Client: The target is a BFN domain-containing protein: MIVLDVLGVRVEMPTNSPIVLLRERDGQRYVPIWIGAPEATAIAYAQQGVEPPRPLTHDLMATVITSLGRTLETVHITSVEENVFYAELHFDQGVVISSRPSDAIALALRTGTSILAPESLLEEVGITMAVEEEDEVERFREFLDQVSAEDFEEPAEHQEGSHDDGPPGDGPRTP
The starting minibinder is: RSEVNEYVYRELGDLRRVKFINRVSFDGVVYDYYLVMYIDDDGVRRLALIVVTERDGRKYLHINKFDR

Predicted complex (target, then binder):
């Protein structure tokens, strides 16, 4: 099992769909997962240390777990099927509950729980940002010569992921 | 150098890595996703997501920085 760190959450332009970026802790592979806006907000708040006046759903879930005397031991991003990612919550006493990756991540950050994935997932969808040949950068810059200048958009601060308007857990981008 | 190349250079400086993630088609638009690594003004390695959209043969580019 590979340990993944949450690098961040961003609302991607132009679709306004939130994306969470995970990184292999002891490596150079990355996993982008498109998620829903409420879960993206929950993840962003946990990373920023924001404590809202009233608990959000994932805060409540963490409290319920603890109040019932249970421990979330690990979360797993287990597989991808047709660009839909699957996750599991692993509790004490061998209890395993299926979850969306977004919910599992939001909980893990609140409980200080490790996020794990099998090597096979990283082999299938991991993006290696190691020492790549500069040919990729050159080809990309040549490709950019085909892109229209009139249609630049700057990264927008007005999209904080406060709305669930993206296709959650439905794999790669469908606006 | 095209205007789009200048825009990318202005926003991200020298790209160090570019990796194609995937292509998605929806409602007549093609979306190409790229994870890129760049060096910011402080010399720090950073990541961004570049989305290139195509409709009716025209392409458009969007930059999404994870660290800003």
């Amino acid at each position: 099992m590979i340990v993944l760190d949450v690098l961040g959450v961003r609302v991607e332009m132009p679709t306004n769909s939130p994306i969470v970026l995970l990184r292999e802790r002891d490596g150079q592979r990355y996993v982008p997962i498109w998620i829903g806006a409420p879960e993206a907000t929950a993840i962003a708040y946990a990373q920023q240390g924001v404590e809202p006046p009233r608990p959000l759903t994932h805060d409540l879930m963490a409290t319920v777990i603890t109040s019932l005397g249970r421990t979330l031991e690990t979360v797993h991003i287990t597989s991808v099927e047709e660009n839909v990612f699957y996750a599991e919550l692993h509790f004490d006493q061998g209890v395993v509950i299926s979850s969306r990756p977004s919910d599992a991540i939001a909980l893990a950050l609140r409980t200080g729980t490790s996020i794990l994935a099998p090597e096979s997932l990283l082999e299938e969808v991991g993006i290696t940002m190691a020492v790549e040949e500069e040919d990729e950068v050159e080809r990309f810059r040549e490709f950019l010569d085909q892109v229209s200048a009139e249609d630049f958009e700057e990264p927008a601060e007005h999209q904080e992921g406060s709305h669930d308007d993206g296709p959650p857990g439905d794999g790669p981008r469908t606006p | 150098r095209s205007e789009v190349n200048e825009y990318v250079y202005r926003e991200l400086g020298d790209l160090r890595r570019v990796k194609f993630i995937n292509r998605v088609s929806f409602d007549g638009v093609v979306y190409d996703y790229y994870l890129v690594m760049y060096i910011d003004d402080d010399g720090v390695r950073r990541l961004a997501l570049i989305v290139v959209t195509e409709r009716d043969g025209r392409k458009y580019l969007h930059i999404n920085k994870f660290d800003r």

Consultant: All structures and binding outcomes here are computed predictions, not assay measurements.

Client: What does the binder change L47→V do? This strand 3 leucine touches target L21 and Y30.

Consultant: It is predicted to be beneficial and gives the best design so far. Valine keeps only Y30, while binder R16 gains a backbone hydrogen bond with target E133. A smaller side chain may let the sheet settle differently.

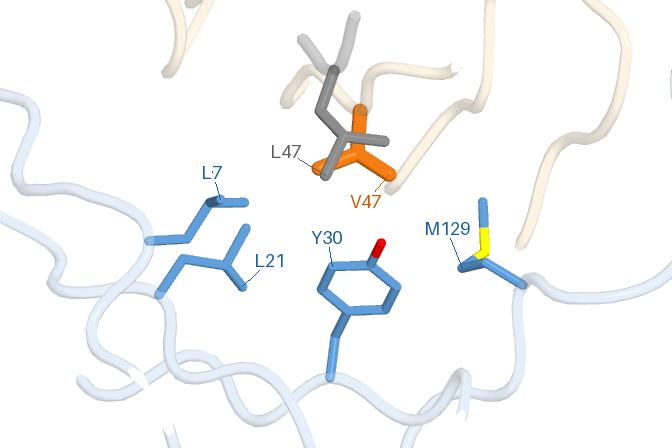
L47→V near target L21 and Y30, with the old side chain gray, the new one orange and target residues blue. Only one of the repeated predictions is pictured each time, with dashes for its possible hydrogen bonds; the description keeps to bonds found in a majority of the models.

Client: And R55→Q, at a strand 3 position without lasting target contact?

Consultant: Predicted binding is about the same, so arginine stays. Glutamine finds no partner either, which probably explains it.

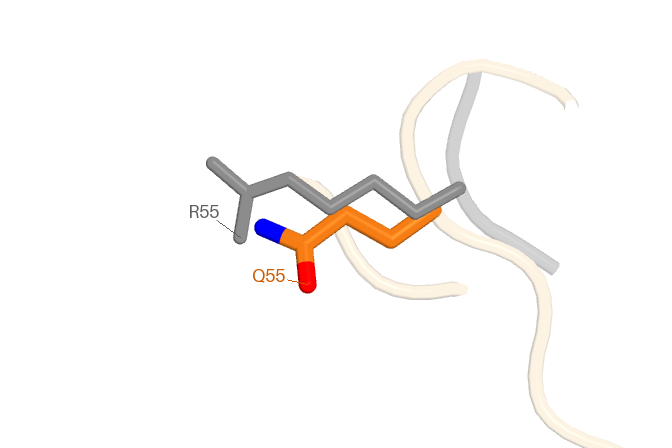
R55→Q, with the old binder overlaid on the new pose and no target residue nearby.

Client: How about V47→F + K59→R + H62→K? V47 touches target Y30; on strand 4, K59 meets target V147 and H62 meets target M13 and P14.

Consultant: This mutant is expected to reduce affinity and is dropped. On the target, phenylalanine adds L7, arginine adds F143 and hydrogen bonds to Q146 and S148, and lysine moves to E153. However, the binder shifts and loses contacts with target I127 and M129, perhaps outweighing those gains.

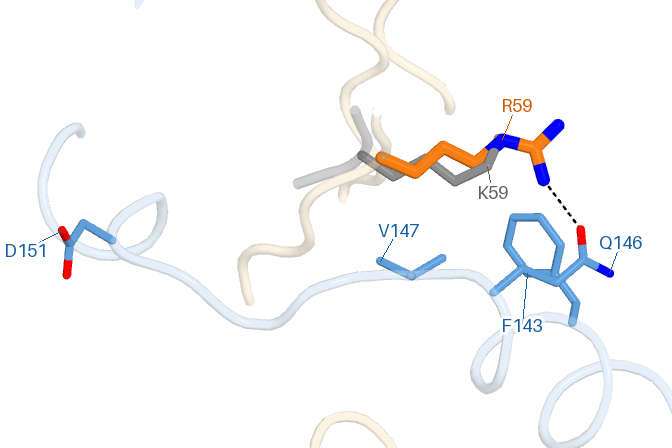
K59→R with target F143, Q146 and V147.

Client: What about F26→A + I50→V + F66→R? F26 on strand 1 grazes target D170 and G171, I50 on strand 3 touches target F140, and loop residue F66 covers target L7, G8, R10 and L21.

Consultant: Predicted binding is far weaker, and the mutant is discarded. No reliable pose emerges, so its contacts are unknown. Stripping hydrophobic surface from several sites is a plausible cause.

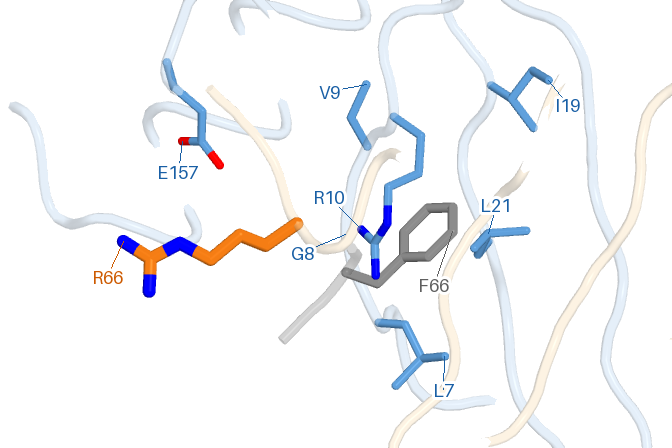
F66→R with target L7, G8, R10 and L21.

Client: And K59→N alone, where lysine rests against target V147?

Consultant: It is predicted to be neutral and is not kept. Asparagine still touches V147, suggesting that this contact needs neither lysine's length nor its charge.

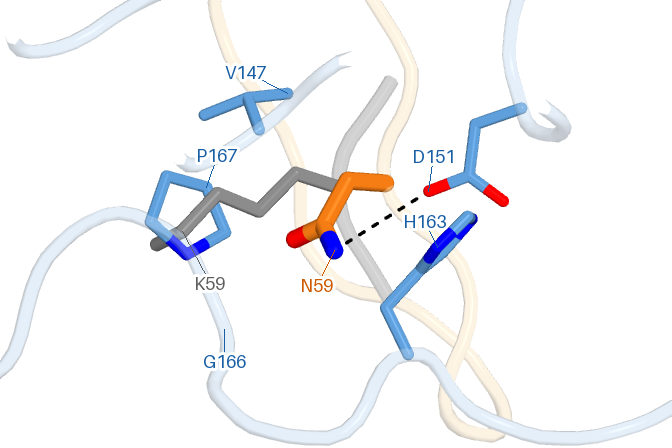
K59→N near target V147 and D151, with the old binder overlaid on the new pose.

Client: What happens with L49→V + N64→L? L49 on strand 3 contacts target I19; N64 on strand 4 skims target V11, E12 and M13.

Consultant: The pair is expected to enhance affinity and is carried forward. Valine only brushes I19, while leucine lies against target R10, whose long aliphatic stem may suit a nonpolar neighbor. Their contributions cannot be separated.

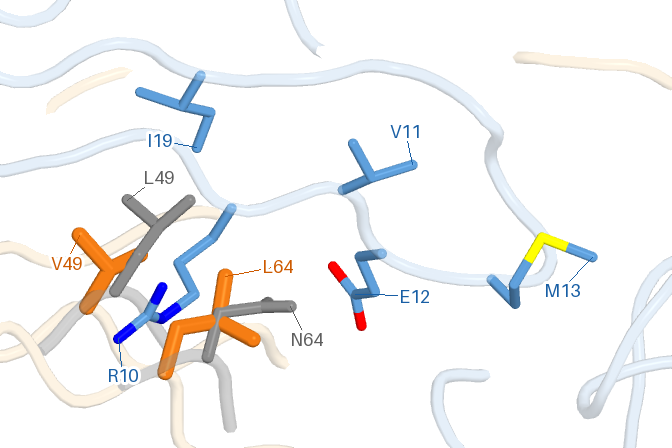
L49→V + N64→L with target R10, M13 and I19.

Client: And L15→W + N22→W + R58→F? Loop residue L15 touches target V137 and F140, N22 on strand 1 touches target W34, and R58 on strand 4 forms a salt bridge with target D151.

Consultant: They are predicted to be strongly deleterious, so none stays. The tryptophans add target R141 and P32, respectively, while phenylalanine remains beside D151 without pairing with its charge. The lost salt bridge or the extra bulk could be responsible.

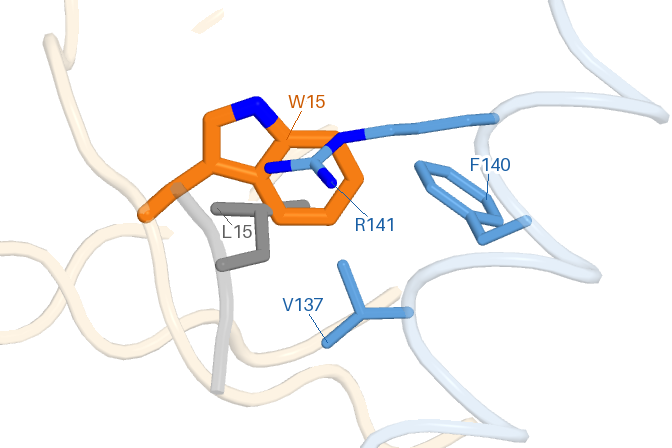
L15→W with target V137, F140 and R141.

Client: What about R17→H + D56→I? R17 on strand 1 touches target M129 and hydrogen-bonds to the target backbone at T128 and V131. Loop residue D56 has no stable target partner.

Consultant: Expected affinity hardly moves, and the best design so far stands. Histidine keeps M129 and the V131 bond and touches target E133, perhaps offsetting the lost T128 bond. Isoleucine stays unengaged.

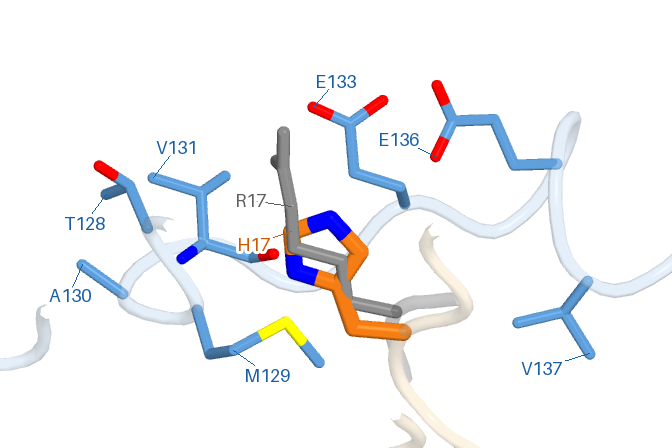
R17→H with target T128, M129, V131 and E133.

Client: And T53→I? This strand 3 threonine currently makes no persistent target contact.

Consultant: The change is predicted to be neutral and is left out. Isoleucine only grazes target E12 and P14, probably burying too little surface to matter.

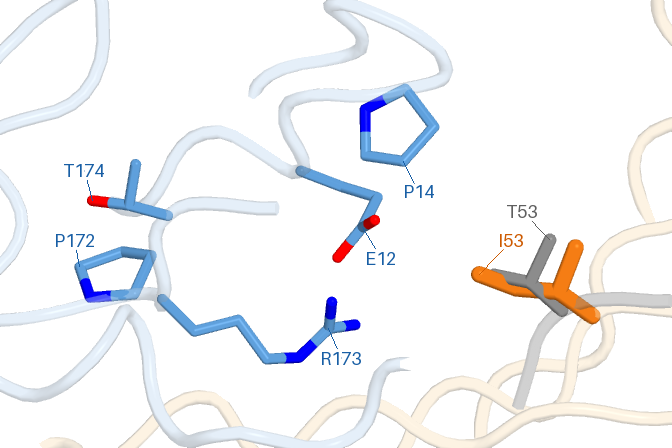
T53→I near target E12 and P14.

Client: What does N22→R do, where asparagine meets target W34?

Consultant: Predicted binding is stronger, making this the best design so far. Arginine also touches W34, and the pose shifts. Its flat, positive group can interact well with aromatic rings, which may help, though the contacts alone do not explain the gain.

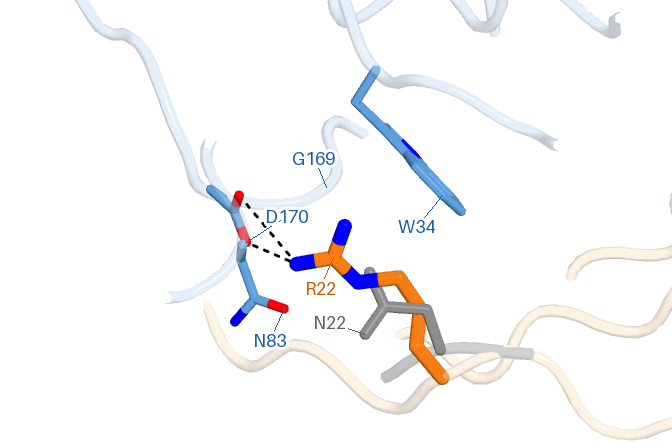
N22→R with target W34, N83 and D170.

Client: How about V4→W + Y33→K + L61→A? V4 on the helix and L61 on strand 4 both touch target L144 and F152. Y33 on strand 2 contacts target I19 and W34 and hydrogen-bonds to target E12.

Consultant: This mutant is expected to reduce affinity sharply and is rejected. Tryptophan adds target V147, but lysine retains only W34, alanine disengages and the binder moves. Losing hydrophobic packing in separate patches is the likely cost.

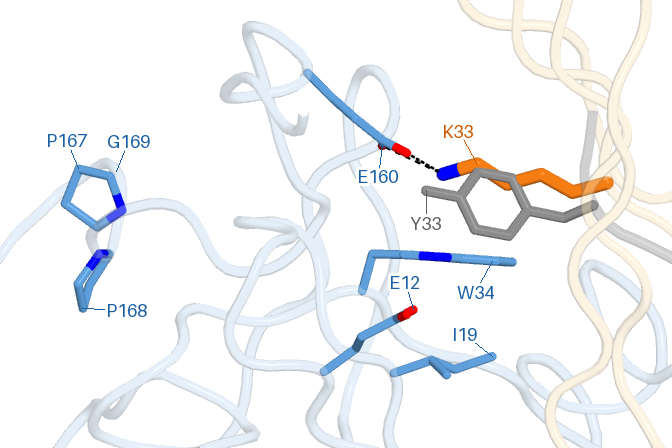
Y33→K with target E12, I19 and W34.

Client: And R17→L + Y34→F + H62→Y? Besides its earlier contacts, R17 now forms salt bridges with target E133 and E136. Y34 on strand 2 touches target F140, and H62 brushes target M13 and P155.

Consultant: Together they are predicted to be beneficial, and all join the best design so far. In a shifted pose, leucine lies against target M129, V131 and E133, phenylalanine spans target F140 and F143, and tyrosine reaches target P14. Binder R45 also gains a hydrogen bond to target M129's backbone. Better nonpolar packing may outweigh arginine's lost polar contacts, but no single change can take the credit.

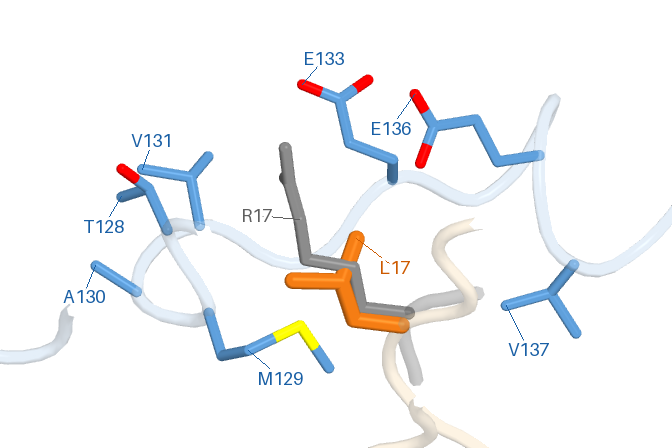
R17→L with target M129, V131, E133 and E136.

Client: What about N5→E + Y7→F + V18→L? On the helix, N5 touches target L144 and hydrogen-bonds to target D145 and the R141 backbone, while Y7 meets target P167. V18 on strand 1 contacts target V137 and F140.

Consultant: Predicted binding is weaker, so these are dropped. The pose shifts, taking phenylalanine to target F152 and leucine to target F143. Glutamate loses the hydrogen bonds and sits near the similarly charged D145, so repulsion probably contributes.

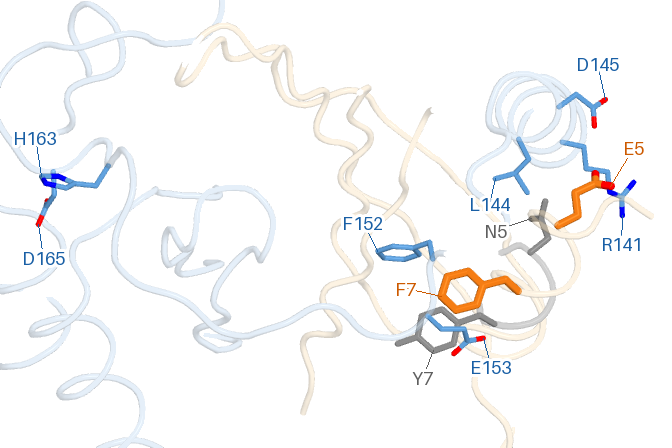
N5→E + Y7→F with target R141, L144, D145 and F152.

Client: And L15→A + I21→A? L15 rests on target F140, and I21 on strand 1 contacts target P32, W34 and I127.

Consultant: A large loss of affinity is expected, and neither is kept. The binder shifts, with A15 merely skimming target V137 and R141, and A21 scarcely reaching target I127. Methyl groups seem too small to cover these hydrophobic patches.

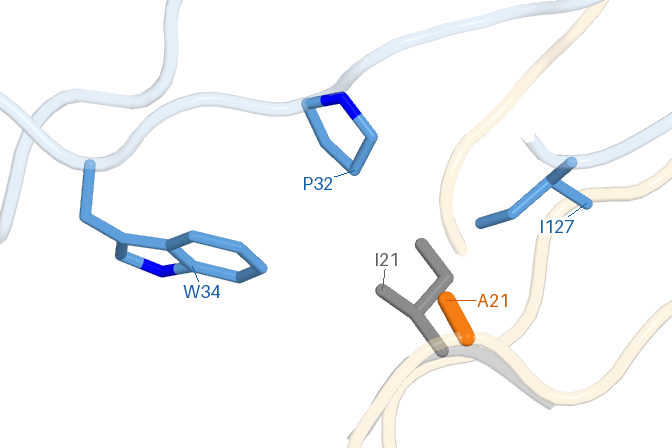
I21→A with target P32, W34 and I127.

Client: What does F66→W do? The phenylalanine now touches target G8, V9, R10 and L21.

Consultant: It is predicted to be deleterious, so phenylalanine stays. On the target, tryptophan gains L7, I19 and a hydrogen bond to the G8 backbone but loses V9. The pose also shifts, and binder Y33 leaves target I19. The larger ring may disturb the surrounding fit despite its added contacts.

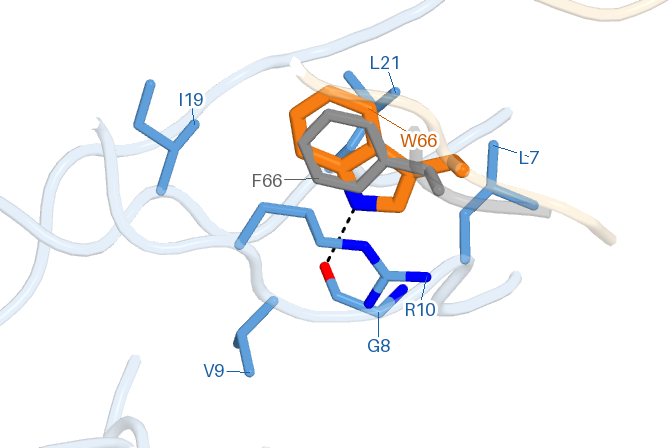
F66→W with target L7, G8, R10, I19 and L21.

Client: And R16→K + L17→K + R22→N, all on strand 1? R16 has a salt bridge with target E132 and a backbone hydrogen bond with target E133. L17 touches target M129, V131 and E133, and R22 touches target W34.

Consultant: The mutant is expected to reduce affinity and is set aside. In the shifted pose, binder K16 loses both interactions, K17 keeps only target M129, and N22 still meets target W34. Binder R45 also loses its hydrogen bond. A looser hold on this target loop may add to the cost of undoing N22→R.

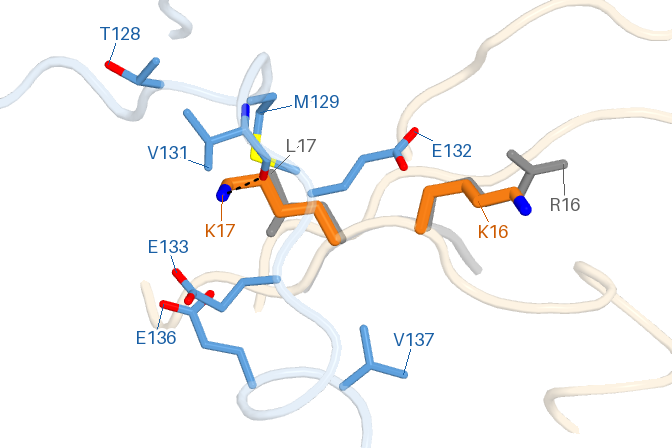
R16→K + L17→K with target M129, V131, E132 and E133.

Client: Which design is best overall?

Consultant: The one carrying R17→L + N22→R + Y34→F + L47→V + L49→V + H62→Y + N64→L. Its predicted binding is far stronger than the starting design's, and its interface is modelled with confidence. Its sequence is: RSEVNEYVYRELGDLRLVKFIRRVSFDGVVYDYFLVMYIDDDGVRRVAVIVVTERDGRKYLYILKFDR

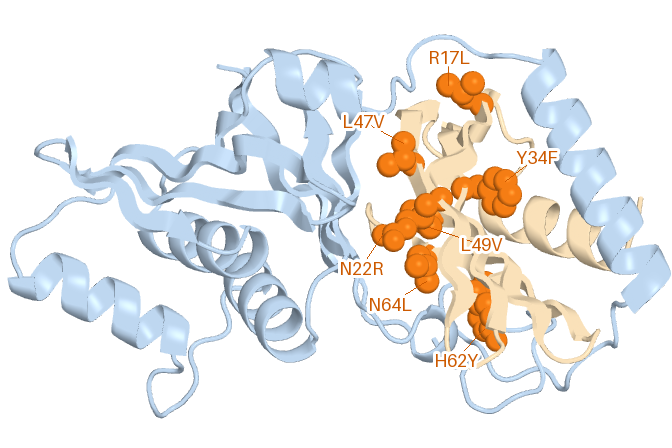
The final complex, with the target pale blue, the binder pale orange and side chains that differ from the start as orange spheres.

Client: What does this target want from a binder?

Consultant: The predictions favor broad hydrophobic coverage with carefully sized side chains. Binder L15, V18, F34, I50 and V52 cover the target helix around F140 and F143, while binder V4 and L61 meet target L144. Binder L17, I21, L35 and M37 line the target loop around I127 and M129. At the other face of the site, binder Y33 meets target I19 and W34, binder Y62 meets target P14, and binder L64 and F66 flank target R10.

The clearest preferences, from single changes, are valine over leucine at binder position 47, arginine over asparagine at 22, and phenylalanine over tryptophan at 66. Combined changes also suggest keeping a neutral hydrogen-bonding side chain at 5, facing target D145, and arginine at 16, facing target E132.

The predictions disfavor mutants that trim hydrophobic contacts to alanine, replace them with charged residues or place an acid beside target D145. Extra bulk is no dependable gain, and changes at positions with little target contact, such as binder 53 and 55, are expected to do little.